Student: The target is the MmcQ/YjbR family DNA-binding protein from the Rhizobium/Agrobacterium group.

Target sequence: MRTEDLEKWAMSLPGAVESAHFGKRDFRVGKRIFMSLPEAGRAVVKFTPDQQKLFLETEPGVCAAVPGGWGAKGWTSVYFADAEEDIIGHVMETAWRNVAPKGLLKPAHQAE

Starting minibinder: SREELIEELRKLYFNRYGEYIKNIGLMSDEELRKMIKELKRQETIDEAESMLKSPYAGNPEKEMPKEIEKEIKKIIKEAKAQ

Structure prediction before any mutation:
Amino acid sequence: MRTEDLEKWAMSLPGAVESAHFGKRDFRVGKRIFMSLPEAGRAVVKFTPDQQKLFLETEPGVCAAVPGGWGAKGWTSVYFADAEEDIIGHVMETAWRNVAPKGLLKPAHQAE
Amino acid sequence: SREELIEELRKLYFNRYGEYIKNIGLMSDEELRKMIKELKRQETIDEAESMLKSPYAGNPEKEMPKEIEKEIKKIIKEAKAQ
């Protein structure tokens, strides 16, 4: 997946805008960062620890916990270059949901 | 103008809550200005806190320089004092 494709996916999320902090690109909703691009081929997102655990188990070639205390808090590296678009889309939507304003959220699942 | 205040408030409110404010037409110009000021203050805090609570420059291997951390904390402190 190219960086250009990643950008298109991120910008498709409701209320998403591209920005930057300290010279590195990021993506935000409601003034909060949900994904950063610190270097080519690697994005960084914040999952809850439970979300991170699930992604590390199901997508170990794509997702890796960042080192140290940030990783323990759920910060996760995403290696998108050789990953399927639908996997990366799911990663981004998960991170976006964690910070999106409540009015933009839809129920994740309707029982019926 | 009043129209400009209404437009600005709708945008700020939507950015913060993901929905449009109700009964905006019932607000006085002074009430509009007050809420705009408060929402801008809160946006400054939200943005600065997001950066402070994220890896520096998106890179978990780097530590935030102390002078940058101090500047971000100063921004938050000043906005909260308004």
């Amino acid at each position: 997946m190219r960086t250009e494709d990643l950008e298109k996916w991120a910008m498709s999320l409701p209320g998403a805008v591209e920005s930057a902090h300290f010279g590195k690109r990021d993506f935000r909703v409601g003034k909060r960062i949900f994904m950063s691009l610190p270097e080519a081929g690697r994005a960084v997102v914040k999952f809850t620890p439970d979300q991170q655990k699930l992604f590390l188990e199901t997508e170990p070639g794509v997702c890796a916990a960042v080192p140290g205390g940030w990783g323990a808090k759920g910060w996760t590296s995403v290696y998108f270059a050789d990953a399927e678009e639908d996997i990366i889309g799911h990663v981004m939507e998960t991170a976006w949901r964690n910070v999106a304003p409540k009015g933009l959220l839809k129920p994740a699942h309707q029982a019926e | 103008s009043r129209e400009e205040l209404i437009e600005e408030l709708r945008k700020l409110y939507f950015n913060r809550y993901g929905e449009y404010i109700k009964n905006i037409g019932l607000m006085s110009d002074e009430e509009l200005r007050k809420m705009i000021k408060e929402l801008k203050r809160q946006e400054t805090i939200d943005e600065a806190e997001s950066m402070l609570k994220s890896p520096y420059a998106g890179n978990p291997e780097k530590e935030m320089p102390k002078e940058i951390e101090k500047e971000i904390k100063k921004i938050i402190k000043e906005a909260k004092a308004q």

All structures and effects here come from computation, not experiment.

What happens with E43V, S50P and I68V together?

Tutor: That is a large predicted loss, with no reliable binding pose. In the parent, Glu43 rests against target Lys31 and Ile68 against target Phe22, while Ser50 hydrogen-bonds to the backbone of target Ile33. Proline cannot make that side-chain bond and may disrupt helix 2, though the swaps aren't tested separately.

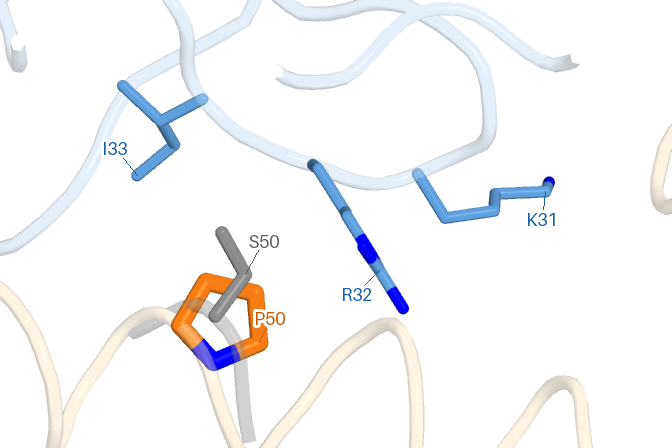
S50P beside target Lys31, Arg32 and Ile33, with the old side chain gray, the new one orange and target residues blue. In every panel, a dashed line is a polar contact in that particular model; the discussion ignores those that don't recur across predictions.

Student: What about D46N, A57Y and G58Y?

Tutor: The mutant is a poorer predicted binder. Asn46 turns a salt bridge with target Arg32 into a hydrogen bond. In the binder's loop, position 57 leaves target Lys24, position 58 loses its backbone bond to target His21, and Pro60 comes away from target Val44, Val66 and Trp70. The bulky tyrosines probably displace the loop.

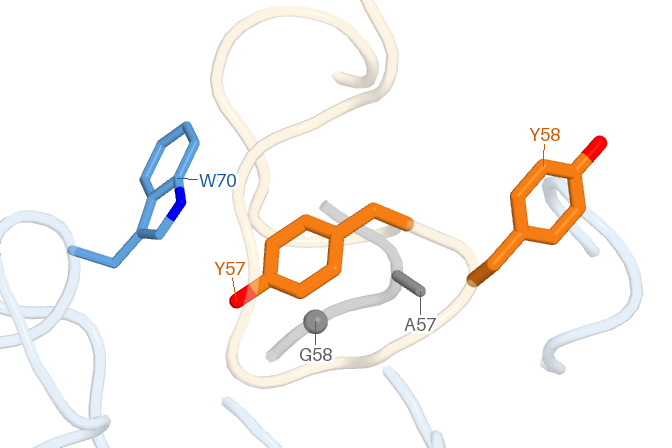
A57Y and G58Y with target Trp70, the old binder overlaid on the new pose.

Student: And S50E, K53E and A57G?

Tutor: They are predicted to be harmless but no help, so the parent stays. Glu50 keeps the bond to target Ile33 and pairs with target Arg32, but Asp46 loses its own bridge to that arginine. Binder Glu47 switches from target Arg28 to Lys31. The salt bridges seem merely to be traded.

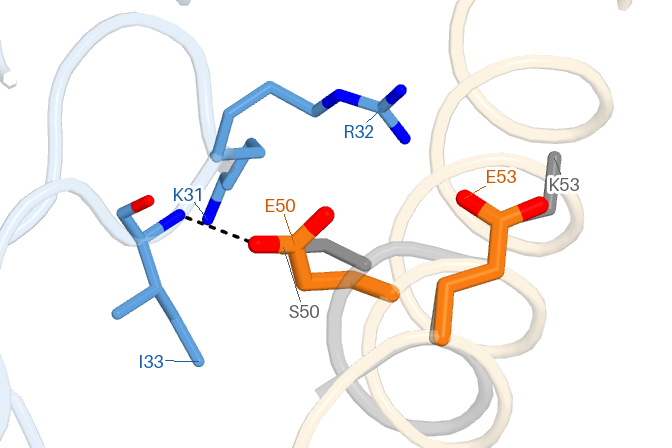
S50E and K53E with target Lys31, Arg32 and Ile33.

Student: How do S50Y, G58L and M64Y fare?

Tutor: They are expected to reduce affinity sharply, and no dependable pose emerges. Binder Met64 only grazes target Phe22, but Ser50 and Gly58 lie close enough to hydrogen-bond to the target, so larger residues there may not fit.

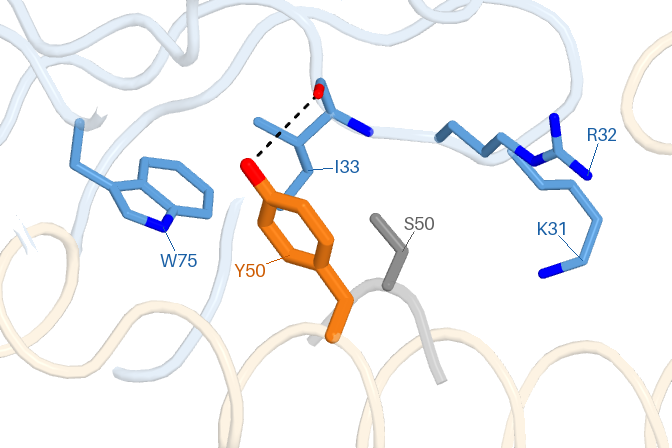
S50Y with target Lys31, Arg32, Ile33 and Trp75.

Student: What do S50P and G58P do?

Tutor: The pair is predicted to destabilize the complex severely, again leaving the pose uncertain. Proline lacks a backbone NH and restricts the chain's shape, which plausibly suits neither the helix against target Ile33 nor the loop against target His21.

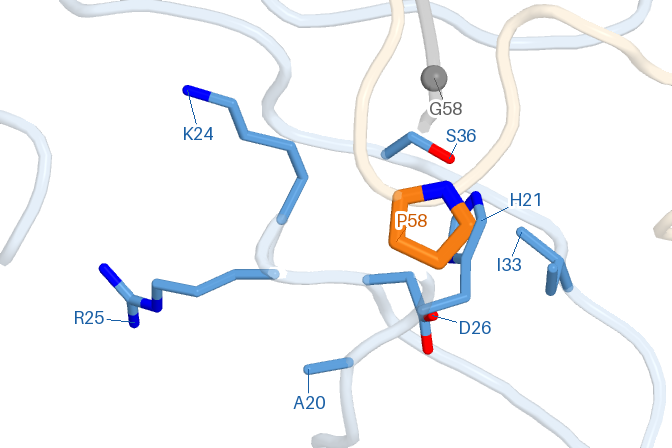
G58P overlaid on the earlier pose, near target residues including His21, Lys24 and Ser36.

Student: What of Y17E, D46G and Y56M?

Tutor: This is a predicted loss, with no trustworthy pose to explain it. The parent's Tyr17 makes a backbone bond with target Gly103, Asp46 pairs with target Arg32, and Tyr56 leans on target Phe22. Losing the charge or either ring could matter.

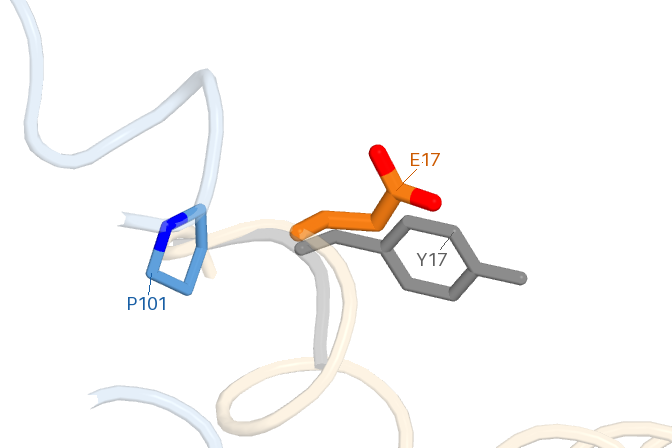
Y17E near target Pro101.

Student: And K53E alone?

Tutor: It is predicted to be helpful and becomes the new parent. Lys53, in helix 2, only brushes target Trp70 and Trp75. Glu53 forms a salt bridge with target Arg32 and a backbone hydrogen bond to Trp75. Binder Glu49 also pairs with Arg32, and binder Arg16 no longer crowds it. An acid likely suits this positive patch better than lysine.

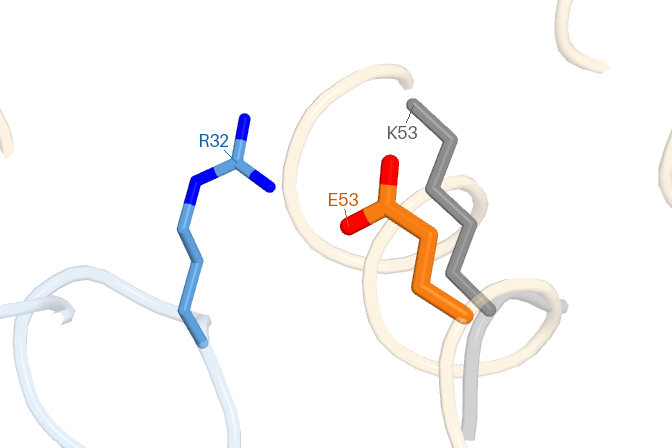
K53E with target Arg32.

Student: What if N15E, S50E and A57G are added?

Tutor: They are predicted to be harmful. Glu15 and Gly57 make only faint contacts. Glu50 again pairs with target Arg32, but Glu49 loses its bridge there and Glu47 leaves target Arg28 for Lys31. The binder's acids may be competing for the same partner.

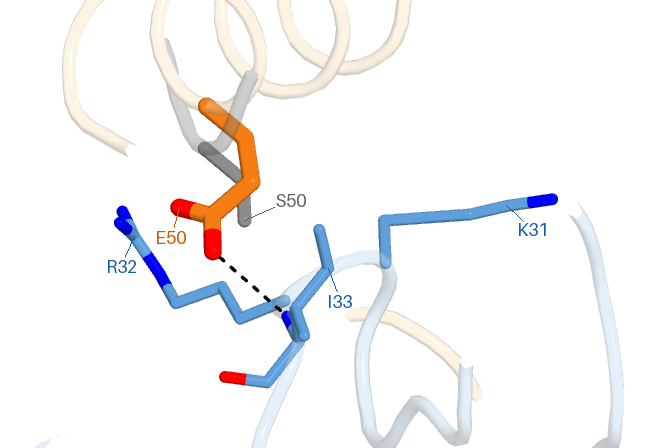
S50E with target Lys31, Arg32 and Ile33.

Student: How about G18T, E53D and Y56H?

Tutor: The mutant is a far poorer predicted binder, without a credible pose. Asp53 may be too short to reach target Arg32, His56 offers target Phe22 a smaller, more polar ring, and Thr18 adds bulk near target Gly103. Their shares can't be separated.

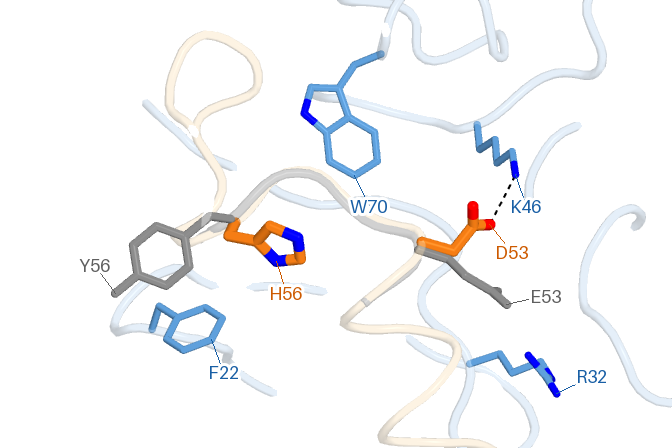
E53D and Y56H with target Phe22, Arg32, Lys46 and Trp70.

Student: What comes of N15I, R16E and D46N?

Tutor: A predicted gain, and this mutant takes over as parent. In helix 1, Ile15 packs against target Gly30 and Lys31, where asparagine had only slight contact. Asn46 gives up the salt bridge but hydrogen-bonds to both target Arg32 and the Gly30 backbone. Glu16 makes little contact, though its charge may suit this basic surface. No swap can be credited alone. D46N also accompanied the loop tyrosines, which adds to the suspicion on them.

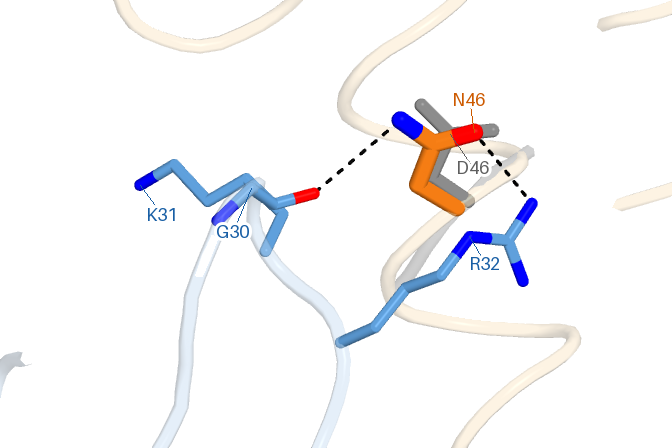
D46N with target Gly30, Lys31 and Arg32.

Student: And E43Q with I72L?

Tutor: They are expected to enhance affinity, so both carry forward into a new parent. The contacts don't show why: Gln43 rests on target Lys31 as glutamate did, and Leu72, in helix 3, skims target Phe22 as isoleucine did.

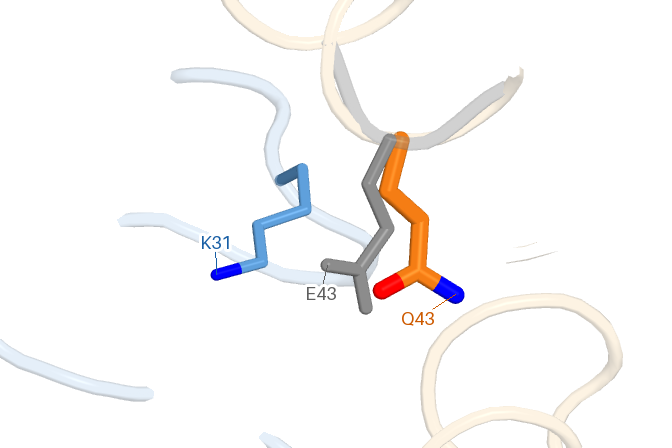
E43Q with target Lys31.

Student: What do S1G, N23G and S54A change?

Tutor: Predicted binding is about level, and the parent stays. Binder positions 1 and 23 have no lasting target contact. Ala54 packs against target Trp75 as serine does, suggesting the hydroxyl is dispensable.

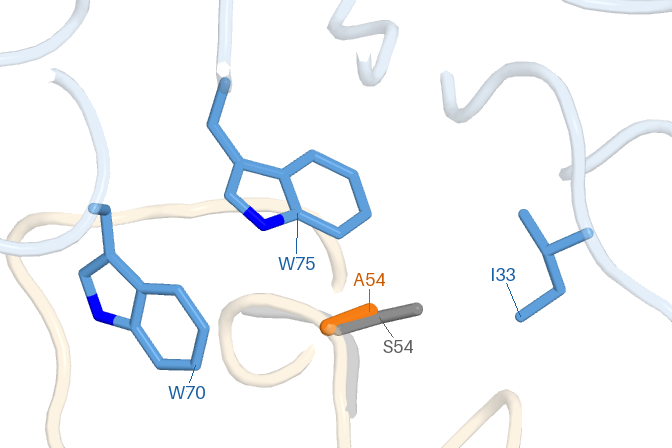
S54A with target Ile33, Trp70 and Trp75.

Student: What about N46Q and S54I?

Tutor: They are predicted to destabilize the complex. Gln46 keeps its hydrogen bond to target Arg32 but loses the one to the Gly30 backbone. Ile54 reaches target His21 and Ile33 as well as Trp75, yet binder Gly58 shifts its bond from His21 to target Arg42, and Ser50 stops packing on Arg32. The larger side chains may be nudging their neighbors out of place.

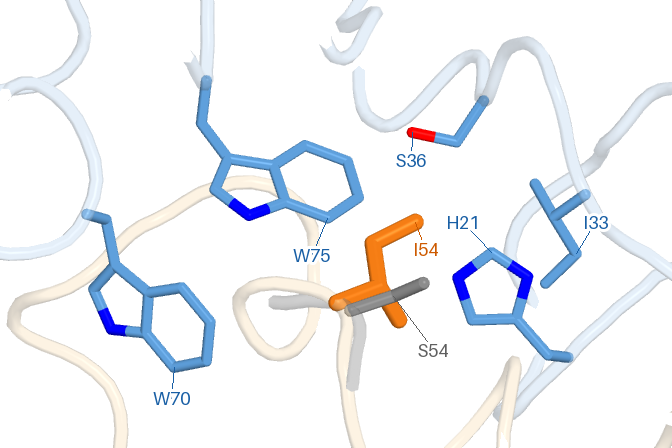
S54I with target His21, Ile33, Ser36, Trp70 and Trp75.

Student: And S1G by itself?

Tutor: It is predicted to be neutral and isn't kept. The binder's first residue has no steady hold on the target in either form.

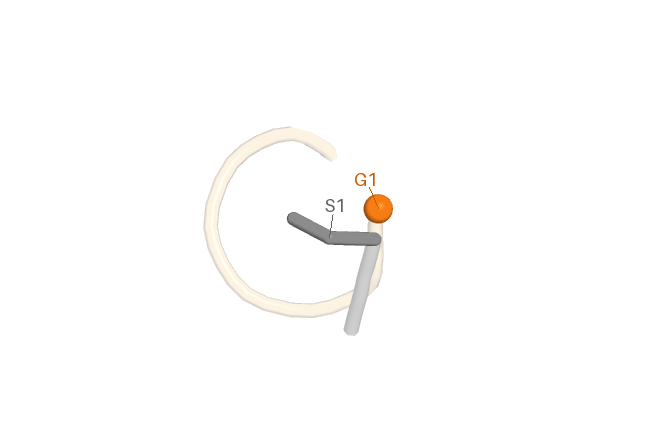
S1G, with no target residue close enough to draw.

Student: What does E30K do?

Tutor: The swap is predicted to be harmless, and the parent is unchanged. This position in binder helix 2 doesn't engage the target, probably why reversing its charge matters little.

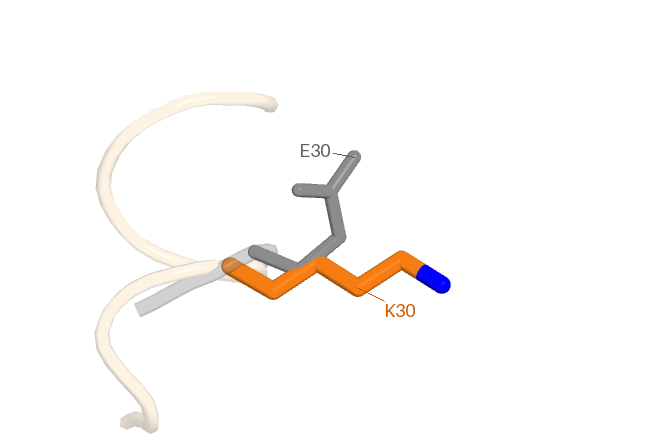
E30K, with no target residue near enough to show.

Student: How do G18A, A57N and E61P turn out?

Tutor: They are expected to reduce affinity. Asn57 trades packing on target Lys24 for a bond to the Phe22 backbone, and Pro61 newly meets target Val66 and Trp70. But the pose shifts: binder Ile15 leaves target Gly30 and Lys31, and Tyr17 loses its bond to target Gly103. The loop's new contacts seem not to repay what helix 1 loses.

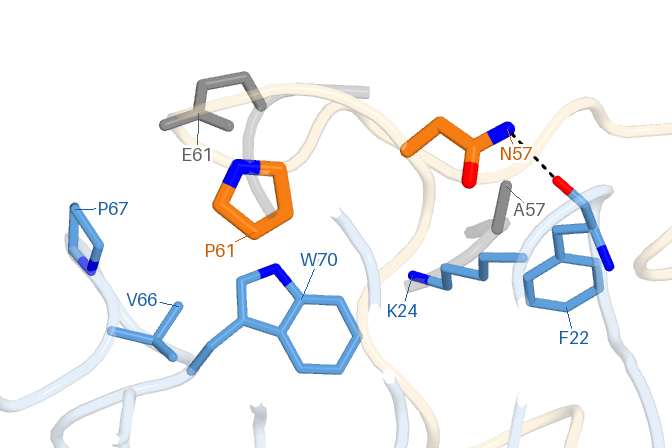
A57N and E61P with target Phe22, Lys24, Val66, Pro67 and Trp70, the old binder overlaid on the new pose.

Student: And R33K?

Tutor: No real change is predicted, so the parent stands. The swap keeps the charge, and neither side chain, in binder helix 2, holds a target contact.

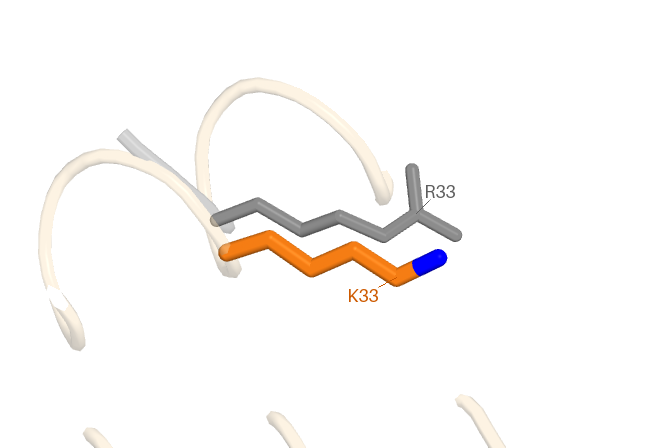
R33K, with no target residue within drawing range.

Student: What about A57G alone?

Tutor: It is predicted to be neutral and is left out. Gly57 gives up packing on target Lys24 and only brushes that region, so the methyl group seems to add little. This hints that Glu15 or Glu50 lay behind the loss when they came with it.

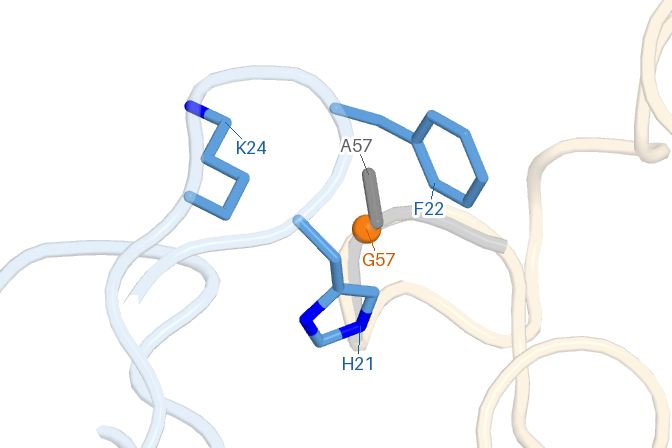
A57G with target His21, Phe22 and Lys24.

Student: Which design comes out best overall?

Tutor: The one carrying N15I, R16E, E43Q, D46N, K53E and I72L. It is a far better predicted binder than the start, with a confidently modelled interface.

Its sequence: SREELIEELRKLYFIEYGEYIKNIGLMSDEELRKMIKELKRQQTINEAESMLESPYAGNPEKEMPKEIEKELKKIIKEAKAQ

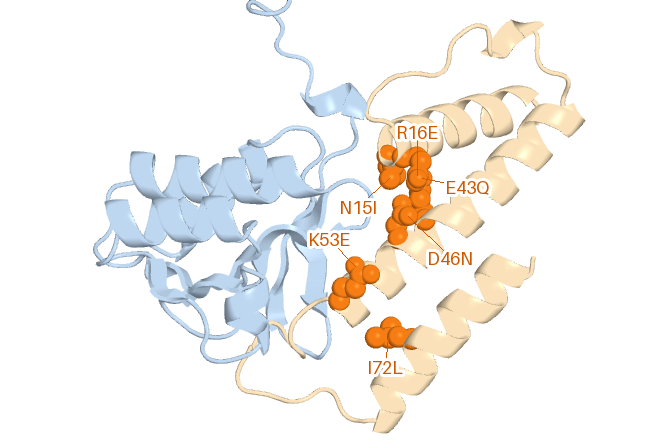
The final complex, with the target pale blue, the binder pale orange and side chains that differ from the start as orange spheres.

Student: So what does this target want from a binder?

Tutor: Along the target's basic stretch, the predictions favor polar residues on helix 2: Gln43 against Lys31, Asn46 bonding to Gly30 and Arg32, Glu47 pairing with Arg28, and a small Ser50 bonding to the Ile33 backbone. Glutamate is favored over lysine at binder position 53, the only gain traced to a single swap, although its salt bridge isn't a steady feature of the final model.

The target's aromatic face takes mostly small or nonpolar partners: serine or alanine at 54 on Trp75, Pro55 on Trp70 and Trp75, Pro60 on Val44, Val66 and Trp70, and Tyr56 and Ile68 on Phe22. Binder Met51 and the Gly58 backbone meet target His21, and position 57 accepts alanine or glycine. Around helix 1, Phe14 packs on target Leu104, Ile15 on Gly30 and Lys31, Tyr17 bonds through its backbone to Gly103, and Glu19 pairs with Lys106.

The predictions disfavor mutants with proline or bulk at binder positions 50 and 58, larger residues at 18, 54 or 57, or a replacement for Tyr56, though all this comes from combined swaps. Another acid at 50 shows no benefit, and changes at noncontacting positions such as 1, 30 and 33 make little predicted difference.